# Designing a minibinder against a DUF4258 domain protein

The target, a DUF4258 domain-containing protein from Paenibacillaceae: MRKDGVSINQLEREAILKFVDGNFTFTQECLSGMLKQGLSRANVMESLANGDIAEYVLDGNKNRILVKSRMKFHGRSVLVTLQLKSREIIVTQFEDSYAPPIDSGSKIDILKNLKKYA

The starting design, a 70-residue minibinder: MRVTRIRPDDEFDQLELVDDRGREFIVIVAVIDGRVVLHLANPDVTPRERRDALRAARAIVRLMRRLRAQ

This is the structural model for those sequences.
């Protein structure tokens, strides 16, 4: 067993399952939030079908994937949160409303620091 | 120490880690000139914390690269 708490093979399989087996159910909280934000089920399905994985959240039995839409809805990108084991769509929100727990800082500064160590 | 989040990007990946006491760490990973470069972004970490964070990050990076080499 890996001491790091997650297997990469498991992470890759969960990502692949998102793209191959798309039979997910919306939670009531997700539907309520979509209504308040003017987002339809069609907007979410477009985001999942054609979007990119923005984030993997490793949380034991509650592993989640955040998918970022490529299309804009109301001029904004959408994030859709999938909970993999339960096969639920649990959050749908505009990306600009999402505050990740840790700020990575300026992309320009990050790349500058990385090249310094290359 | 364990990886809790992976945030891919066009030019680098950001890995978020947490230790047994709940302290959070960030490791930035990129391939520059064919080399994997890891940067622990936290200031003021102990040598043990640095070693453990980079070890955990390298393990995930190594496995991800192996899986994508098909």

The site has two main parts. The binder's first strand pairs with a target strand around Tyr56 and Leu58, while its other strands and a loop meet target Ile102 and the helix that runs from Lys107 toward the end of the chain. Every structure and outcome here is computed rather than measured. Each step edits the template, meaning the best design so far, and is judged against it.

## The strand pairing and its neighbours

Step 1. Which binds the target more strongly, the template or p.Val3Ser?

Prediction: The template, by a wide margin. Binder Val3, early in the first strand, rests against target Leu58. With serine, no reliable model of the complex emerges. A small polar side chain probably cannot replace the greasy contact at this end of the pairing.

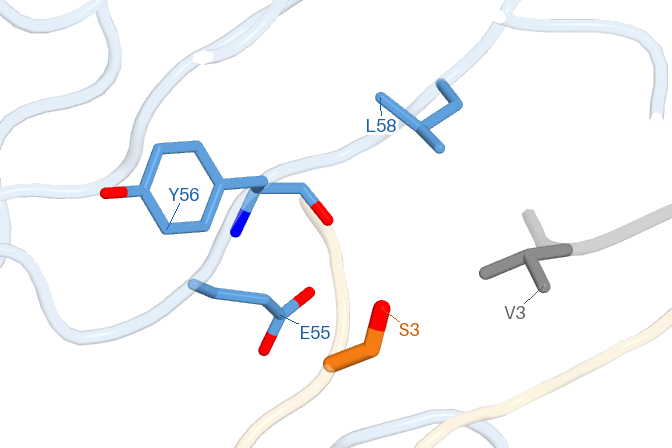
The p.Val3Ser variant laid onto the template's pose near target Tyr56 and Leu58, with the old side chain gray, the new one orange and target residues blue. In every panel, a dashed line is a polar contact in that particular model; the text goes by what most predictions agree on, which may be fewer bonds.

Step 2. Is the effect of p.Pro8Arg on affinity positive, negative or null?

Prediction: Positive. Pro8, at the far end of the same strand, lies against target Ala54 and Tyr56. Arginine keeps both contacts and adds a salt bridge to Glu12 and a backbone hydrogen bond to Ala54. Proline has no backbone NH to donate, so replacing it plausibly extends the pairing. The pose also shifts, bringing binder His39 against target Asn113 and Tyr117, so the gain may not be entirely local. This variant becomes the template.

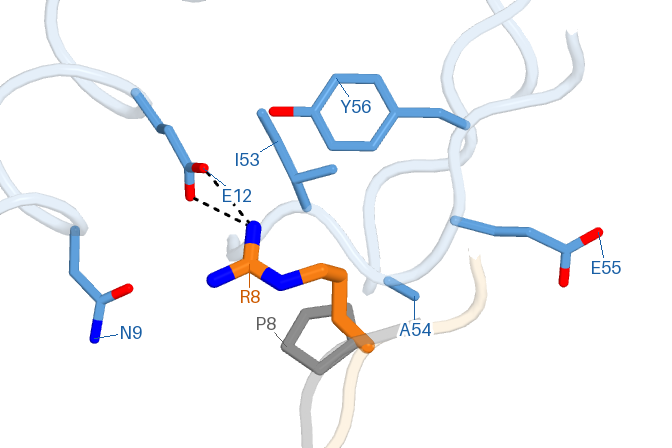
The p.Pro8Arg edit with target Glu12, Ala54 and Tyr56.

Step 3. Should we consider the combination of p.Ile6Leu, p.Asp10Asn and p.Ala69Val a downgrade?

Prediction: Yes, a severe one. In the template, Ile6 lies on target Tyr56 and bonds to its backbone, the loop residue Asp10 forms a salt bridge with Lys107, and Ala69 in the binder's helix meets target Arg2 and Lys3. The variant has no dependable pose. Altered shape, lost charge or added bulk could each be responsible, and this step cannot separate them.

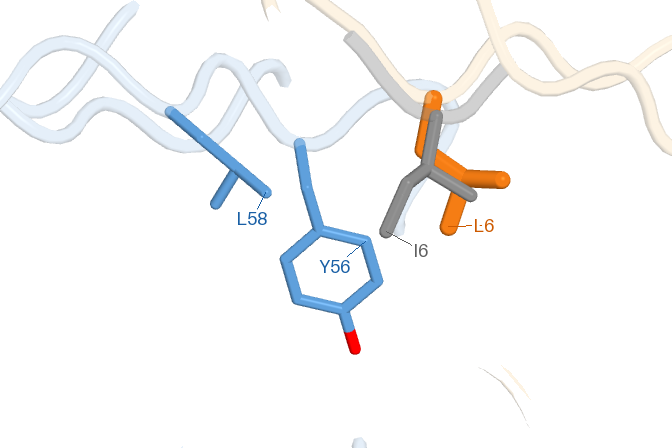
The p.Ile6Leu edit near target Tyr56 and Leu58, with the variant laid onto the template's pose.

Step 4. Should we worry that p.Gln14Asn might wreck binding?

Prediction: Yes, binding worsens sharply. Gln14, in the second strand, touches target Ser104 and hydrogen-bonds to it. Asparagine offers the same amide on a side chain one carbon shorter, yet the complex can no longer be modelled with confidence. Reach seems to matter here.

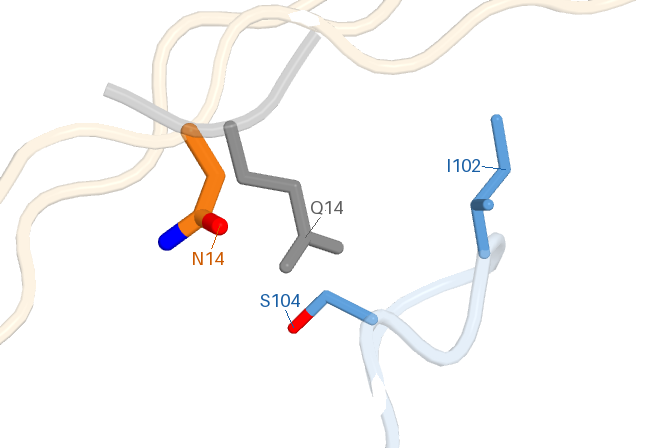
The p.Gln14Asn edit beside target Ile102 and Ser104.

Step 5. What does p.Ile6Val do to binding?

Prediction: It impairs it. Valine retains both the backbone hydrogen bond and the packing with target Tyr56, so the contacts alone do not explain the loss. With one carbon fewer, it may fill the space less snugly.

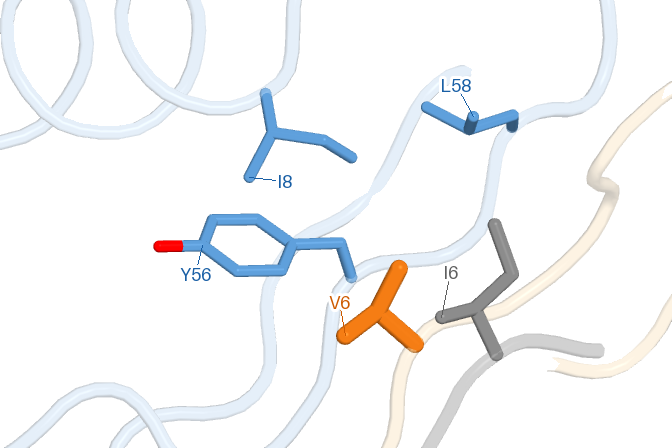
The p.Ile6Val edit with target Ile8, Tyr56 and Leu58.

## The target's last helix and the paired strand

Step 6. Is p.Ile32His a good idea or a bad one?

Prediction: A bad one; binding drops steeply. Ile32, in the third strand, covers target Leu114, Lys115 and Ala118. Histidine keeps the last two but loses Leu114, and elsewhere the salt bridge from binder Asp10 to target Lys107 disappears. A flat, polar ring is probably a poor partner for this hydrophobic stretch of helix.

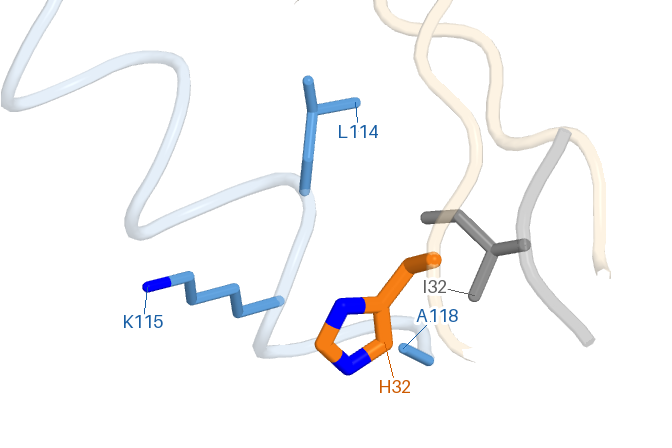
The p.Ile32His edit facing target Leu114, Lys115 and Ala118.

Step 7. How does p.Arg7Tyr rank against the template?

Prediction: The template binds far more strongly. Arg7, in the first strand, makes a salt bridge with target Glu55 and a hydrogen bond to the backbone of Ile102. Tyrosine lies against Glu55 and the loop from Pro100 to Ile102 but makes neither bond. The extra packing apparently cannot pay for the lost polar interactions.

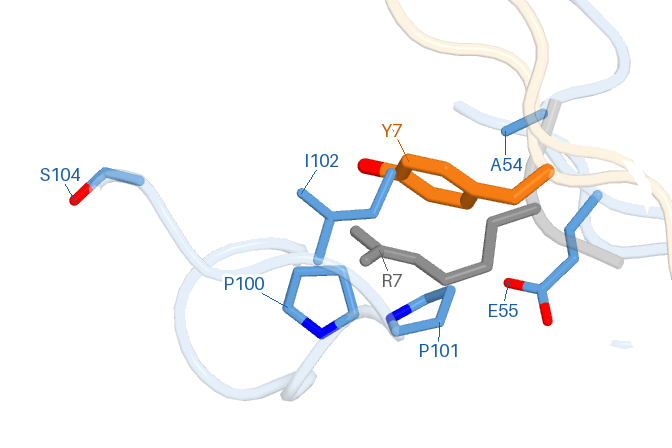
The p.Arg7Tyr edit among target Glu55, Pro100, Pro101 and Ile102.

Step 8. Taken together, do p.Arg8Leu, p.Ile60Gln and p.Leu67Met have a positive, negative or null effect?

Prediction: Positive. Leu8 gives up the salt bridge to target Glu12 and the contact with Tyr56, but keeps the backbone bond to Ala54 and now nestles against Ile53. In the binder's helix, Gln60 only grazes target Leu58, and position 67 has no lasting contact before or after. Hydrophobic packing at position 8 is a plausible explanation, though no edit is tested alone. All three enter the template.

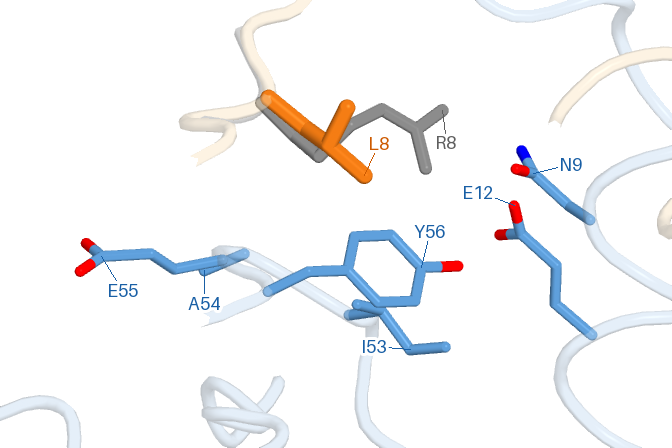
The p.Arg8Leu edit with target Glu12, Ile53, Ala54 and Tyr56.

## The binder's sheet against the target's helix

Step 9. Is p.Val37Pro a downgrade from the template?

Prediction: No, essentially a lateral move. Val37, in the fourth strand, touches target Ala118, and proline does the same. One compact nonpolar residue seems able to stand in for another here. The template keeps valine.

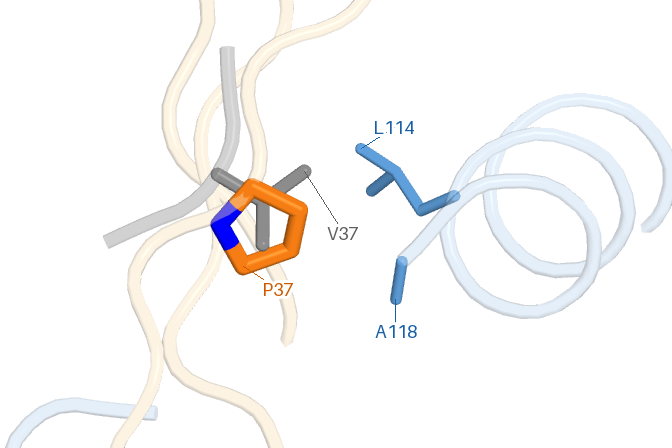
The p.Val37Pro edit near target Leu114 and Ala118.

Step 10. Is there reason to fear that p.Ile28Phe ruins binding?

Prediction: No, it should enhance it. Ile28, in the third strand, sits against target Ile110 and Leu114. Phenylalanine holds both and also reaches Ser104. Meanwhile binder Arg7 gains a hydrogen bond to Ser104, and Val37 gains contacts with Leu114 and Tyr117. The larger ring probably fills spare room and helps seat the helix on the sheet. The edit is carried forward.

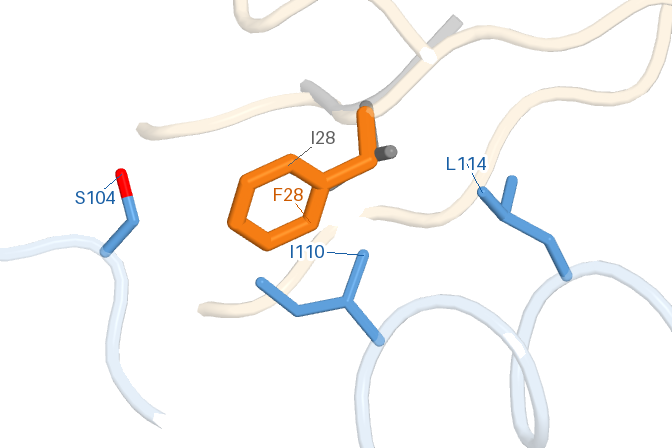
The p.Ile28Phe edit with target Ser104, Ile110 and Leu114.

Step 11. What do p.Val37Pro, p.His39Leu and p.Leu63Pro together do to binding?

Prediction: They impair it badly, leaving no trustworthy pose. Val37 now touches target Leu114, Tyr117 and Ala118, and nearby His39 touches Asn113, Leu114 and Tyr117, so two edits disturb the same patch. Leu63 makes no steady contact, but proline could disrupt the binder's helix. This step alone cannot assign the blame.

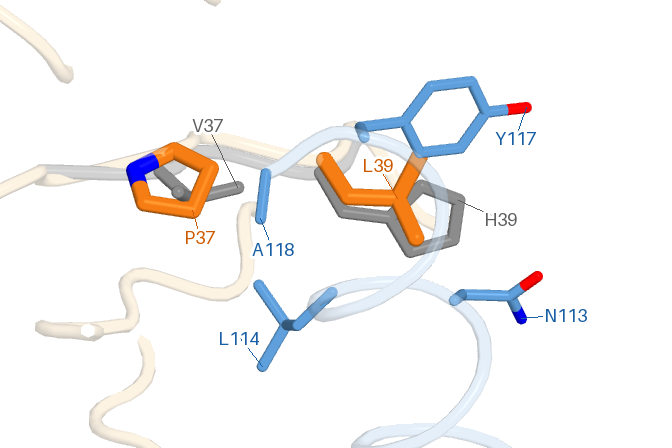
The p.His39Leu and p.Val37Pro edits near target Asn113, Leu114, Tyr117 and Ala118, with the variant laid onto the template's pose.

Step 12. Is p.His39Leu on its own a good idea or a bad one?

Prediction: A bad one; binding falls a long way. Again no convincing complex forms, so this edit would suffice to account for the previous result. Histidine's flat, partly polar ring may suit target Asn113 and Tyr117 in a way that a branched hydrocarbon cannot.

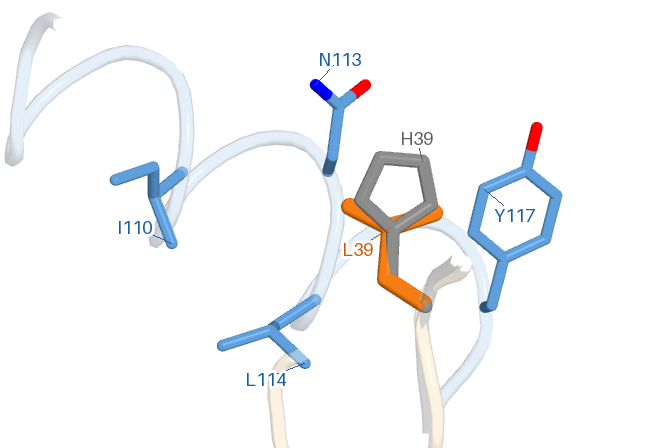
The p.His39Leu variant laid onto the template's pose, beside target Asn113, Leu114 and Tyr117.

## Around target Ile102 and along the strands

Step 13. Which binds more strongly, p.Ile26Thr or the template?

Prediction: Neither; they look equivalent. Ile26, in the third strand, leans on target Ile102, which the smaller threonine only brushes. That contact appears to contribute little, perhaps because binder Glu16 and Glu24 also meet Ile102. The template is unchanged.

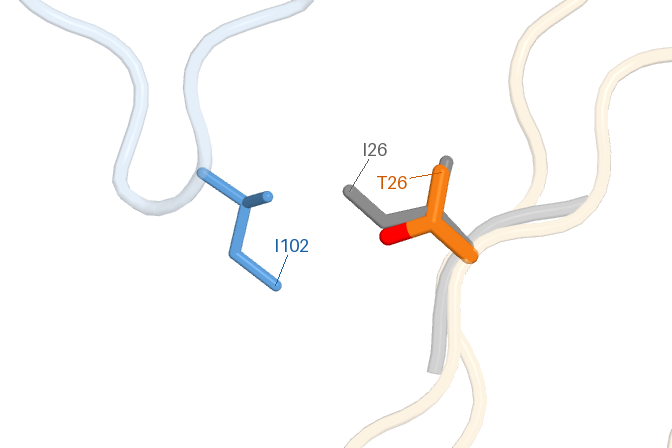
The p.Ile26Thr edit next to target Ile102.

Step 14. Is the effect of p.Ile6Trp positive, negative or null?

Prediction: Strongly negative. With tryptophan in place of the isoleucine lying on target Tyr56, the binder finds no reliable placement. The indole is probably too large. Since the smaller valine also loses ground, this position seems to need a close fit.

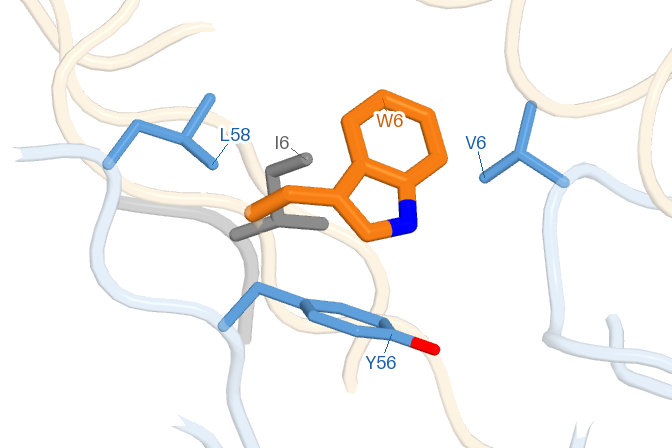
The p.Ile6Trp variant laid onto the template's pose, near target Val6, Tyr56 and Leu58.

Step 15. Should p.Glu16Asp count as a downgrade?

Prediction: No, it comes out about level. In the second strand, aspartate touches target Ile102 as glutamate does, although binder Glu24 loses its own contact there. With the charge preserved, a shorter side chain seems acceptable. The template keeps glutamate.

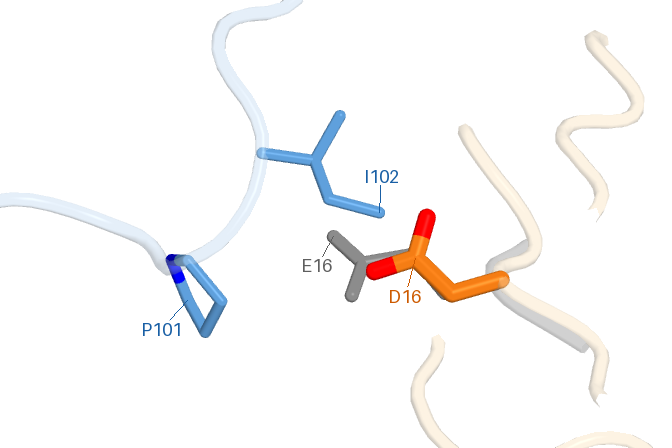
The p.Glu16Asp edit beside target Pro101 and Ile102.

Step 16. Should we be concerned about combining p.Val37Pro, p.His39Leu and p.Arg65Ala?

Prediction: Yes, binding becomes much worse, with no credible pose. The first two edits again alter the patch facing target Leu114 and Tyr117, while Arg65, in the binder's helix, hardly reaches target Gly5. Because p.His39Leu is so damaging alone, we learn little about the other two.

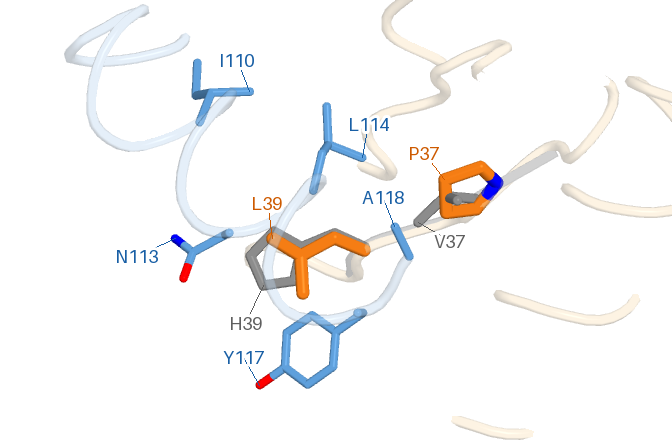
The p.His39Leu and p.Val37Pro edits near target Ile110, Asn113, Leu114 and Tyr117, with the variant laid onto the template's pose.

Step 17. How does p.Leu38Ile affect binding?

Prediction: It leaves binding about the same. Leu38 only skims target Leu114, and isoleucine makes no consistent contact. Strand side chains alternate in direction, so this one probably points away from the face that Val37 and His39 present. The edit is not kept.

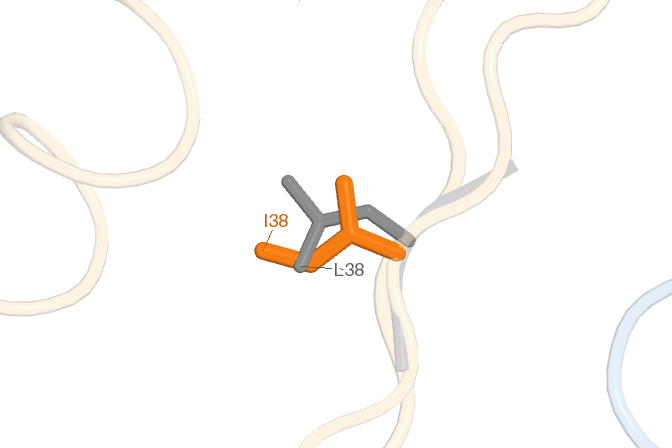
The p.Leu38Ile edit, with no target residue close enough to be drawn.

Step 18. Is p.Leu8Trp a good idea or a bad one?

Prediction: A bad one; binding drops heavily. Binder Leu8 fits against target Ile8, Ile53 and Ala54 and bonds to the backbone of Ala54. Tryptophan yields no dependable complex. The site accommodates leucine and the long but flexible arginine, so rigid bulk is the likely problem.

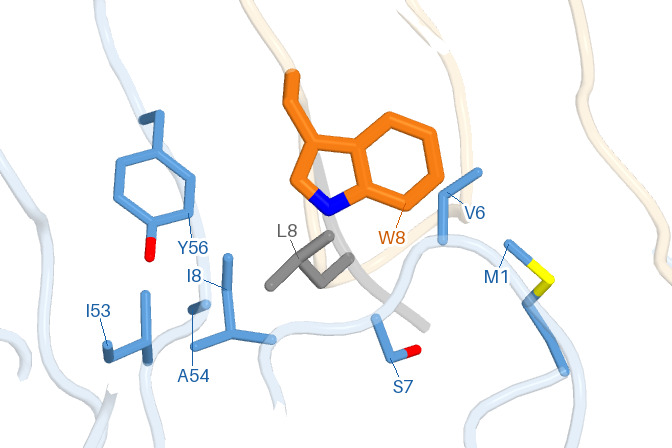
The p.Leu8Trp variant laid onto the template's pose, near target Ile8, Ile53, Ala54 and Tyr56.

Step 19. Which is the stronger binder, the template or p.Glu16Lys?

Prediction: The template, by far; the variant cannot be placed with confidence. Glu16 packs against target Ile102 without a salt bridge to the target, so its contacts do not explain the loss. Since aspartate is tolerated, charge reversal is the likelier cause, possibly acting within the binder itself.

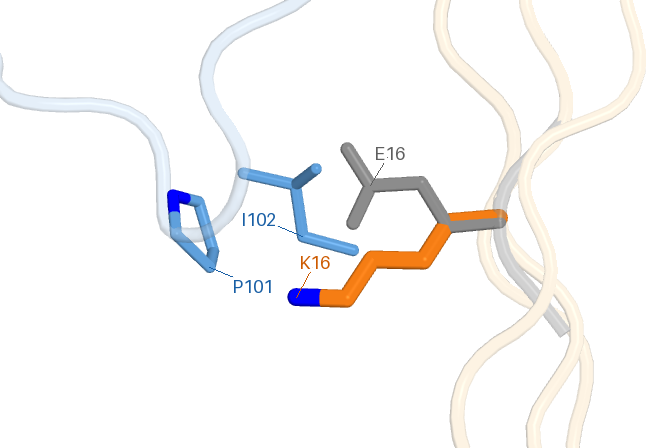
The p.Glu16Lys variant laid onto the template's pose, beside target Pro101 and Ile102.

## What the target wants

The best design is the template from step 10. It differs from the start by p.Pro8Leu, p.Ile28Phe, p.Ile60Gln and p.Leu67Met, and is predicted to bind far better, with a confidently modelled interface.

Its sequence: MRVTRIRLDDEFDQLELVDDRGREFIVFVAVIDGRVVLHLANPDVTPRERRDALRAARAQVRLMRRMRAQ

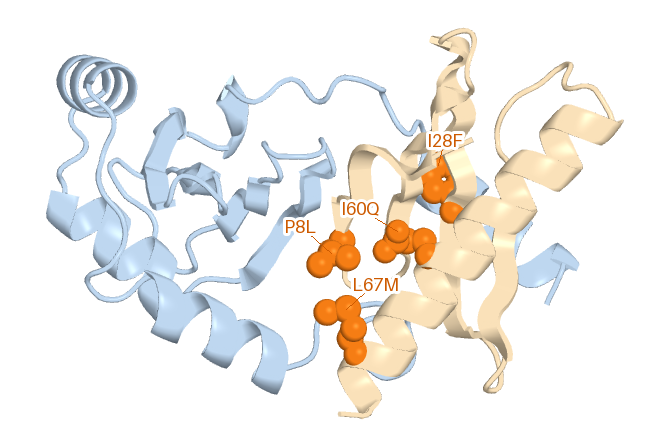
The final complex, with the target pale blue, the binder pale orange and the side chains that differ from the start as orange spheres.

The predictions favor a first strand paired with the target's backbone from Ala54 to Leu58. Along it, they favor binder Val3 against target Leu58, isoleucine at position 6 against Tyr56, and Arg7 bridging to Glu55. Position 8 seems to want a free backbone NH and a side chain without rigid bulk, with leucine present in the best design.

Against the target's last helix, they favor a largely hydrophobic face built from binder Phe28, Ile32 and Val37 around target Leu114, with His39 beside Asn113 and Tyr117. Near the preceding loop, they favor the full reach of Gln14 to target Ser104 and an acidic residue at position 16. Binder positions 26 and 38 tolerate the modest changes tried.

The changes to avoid, by these predictions, are serine at 3, valine at 6, tryptophan at 6 or 8, tyrosine at 7, asparagine at 14, lysine at 16, histidine at 32 and leucine at 39. Added bulk is favored at position 28, where there appears to be room, but not on the paired strand at 6 or 8.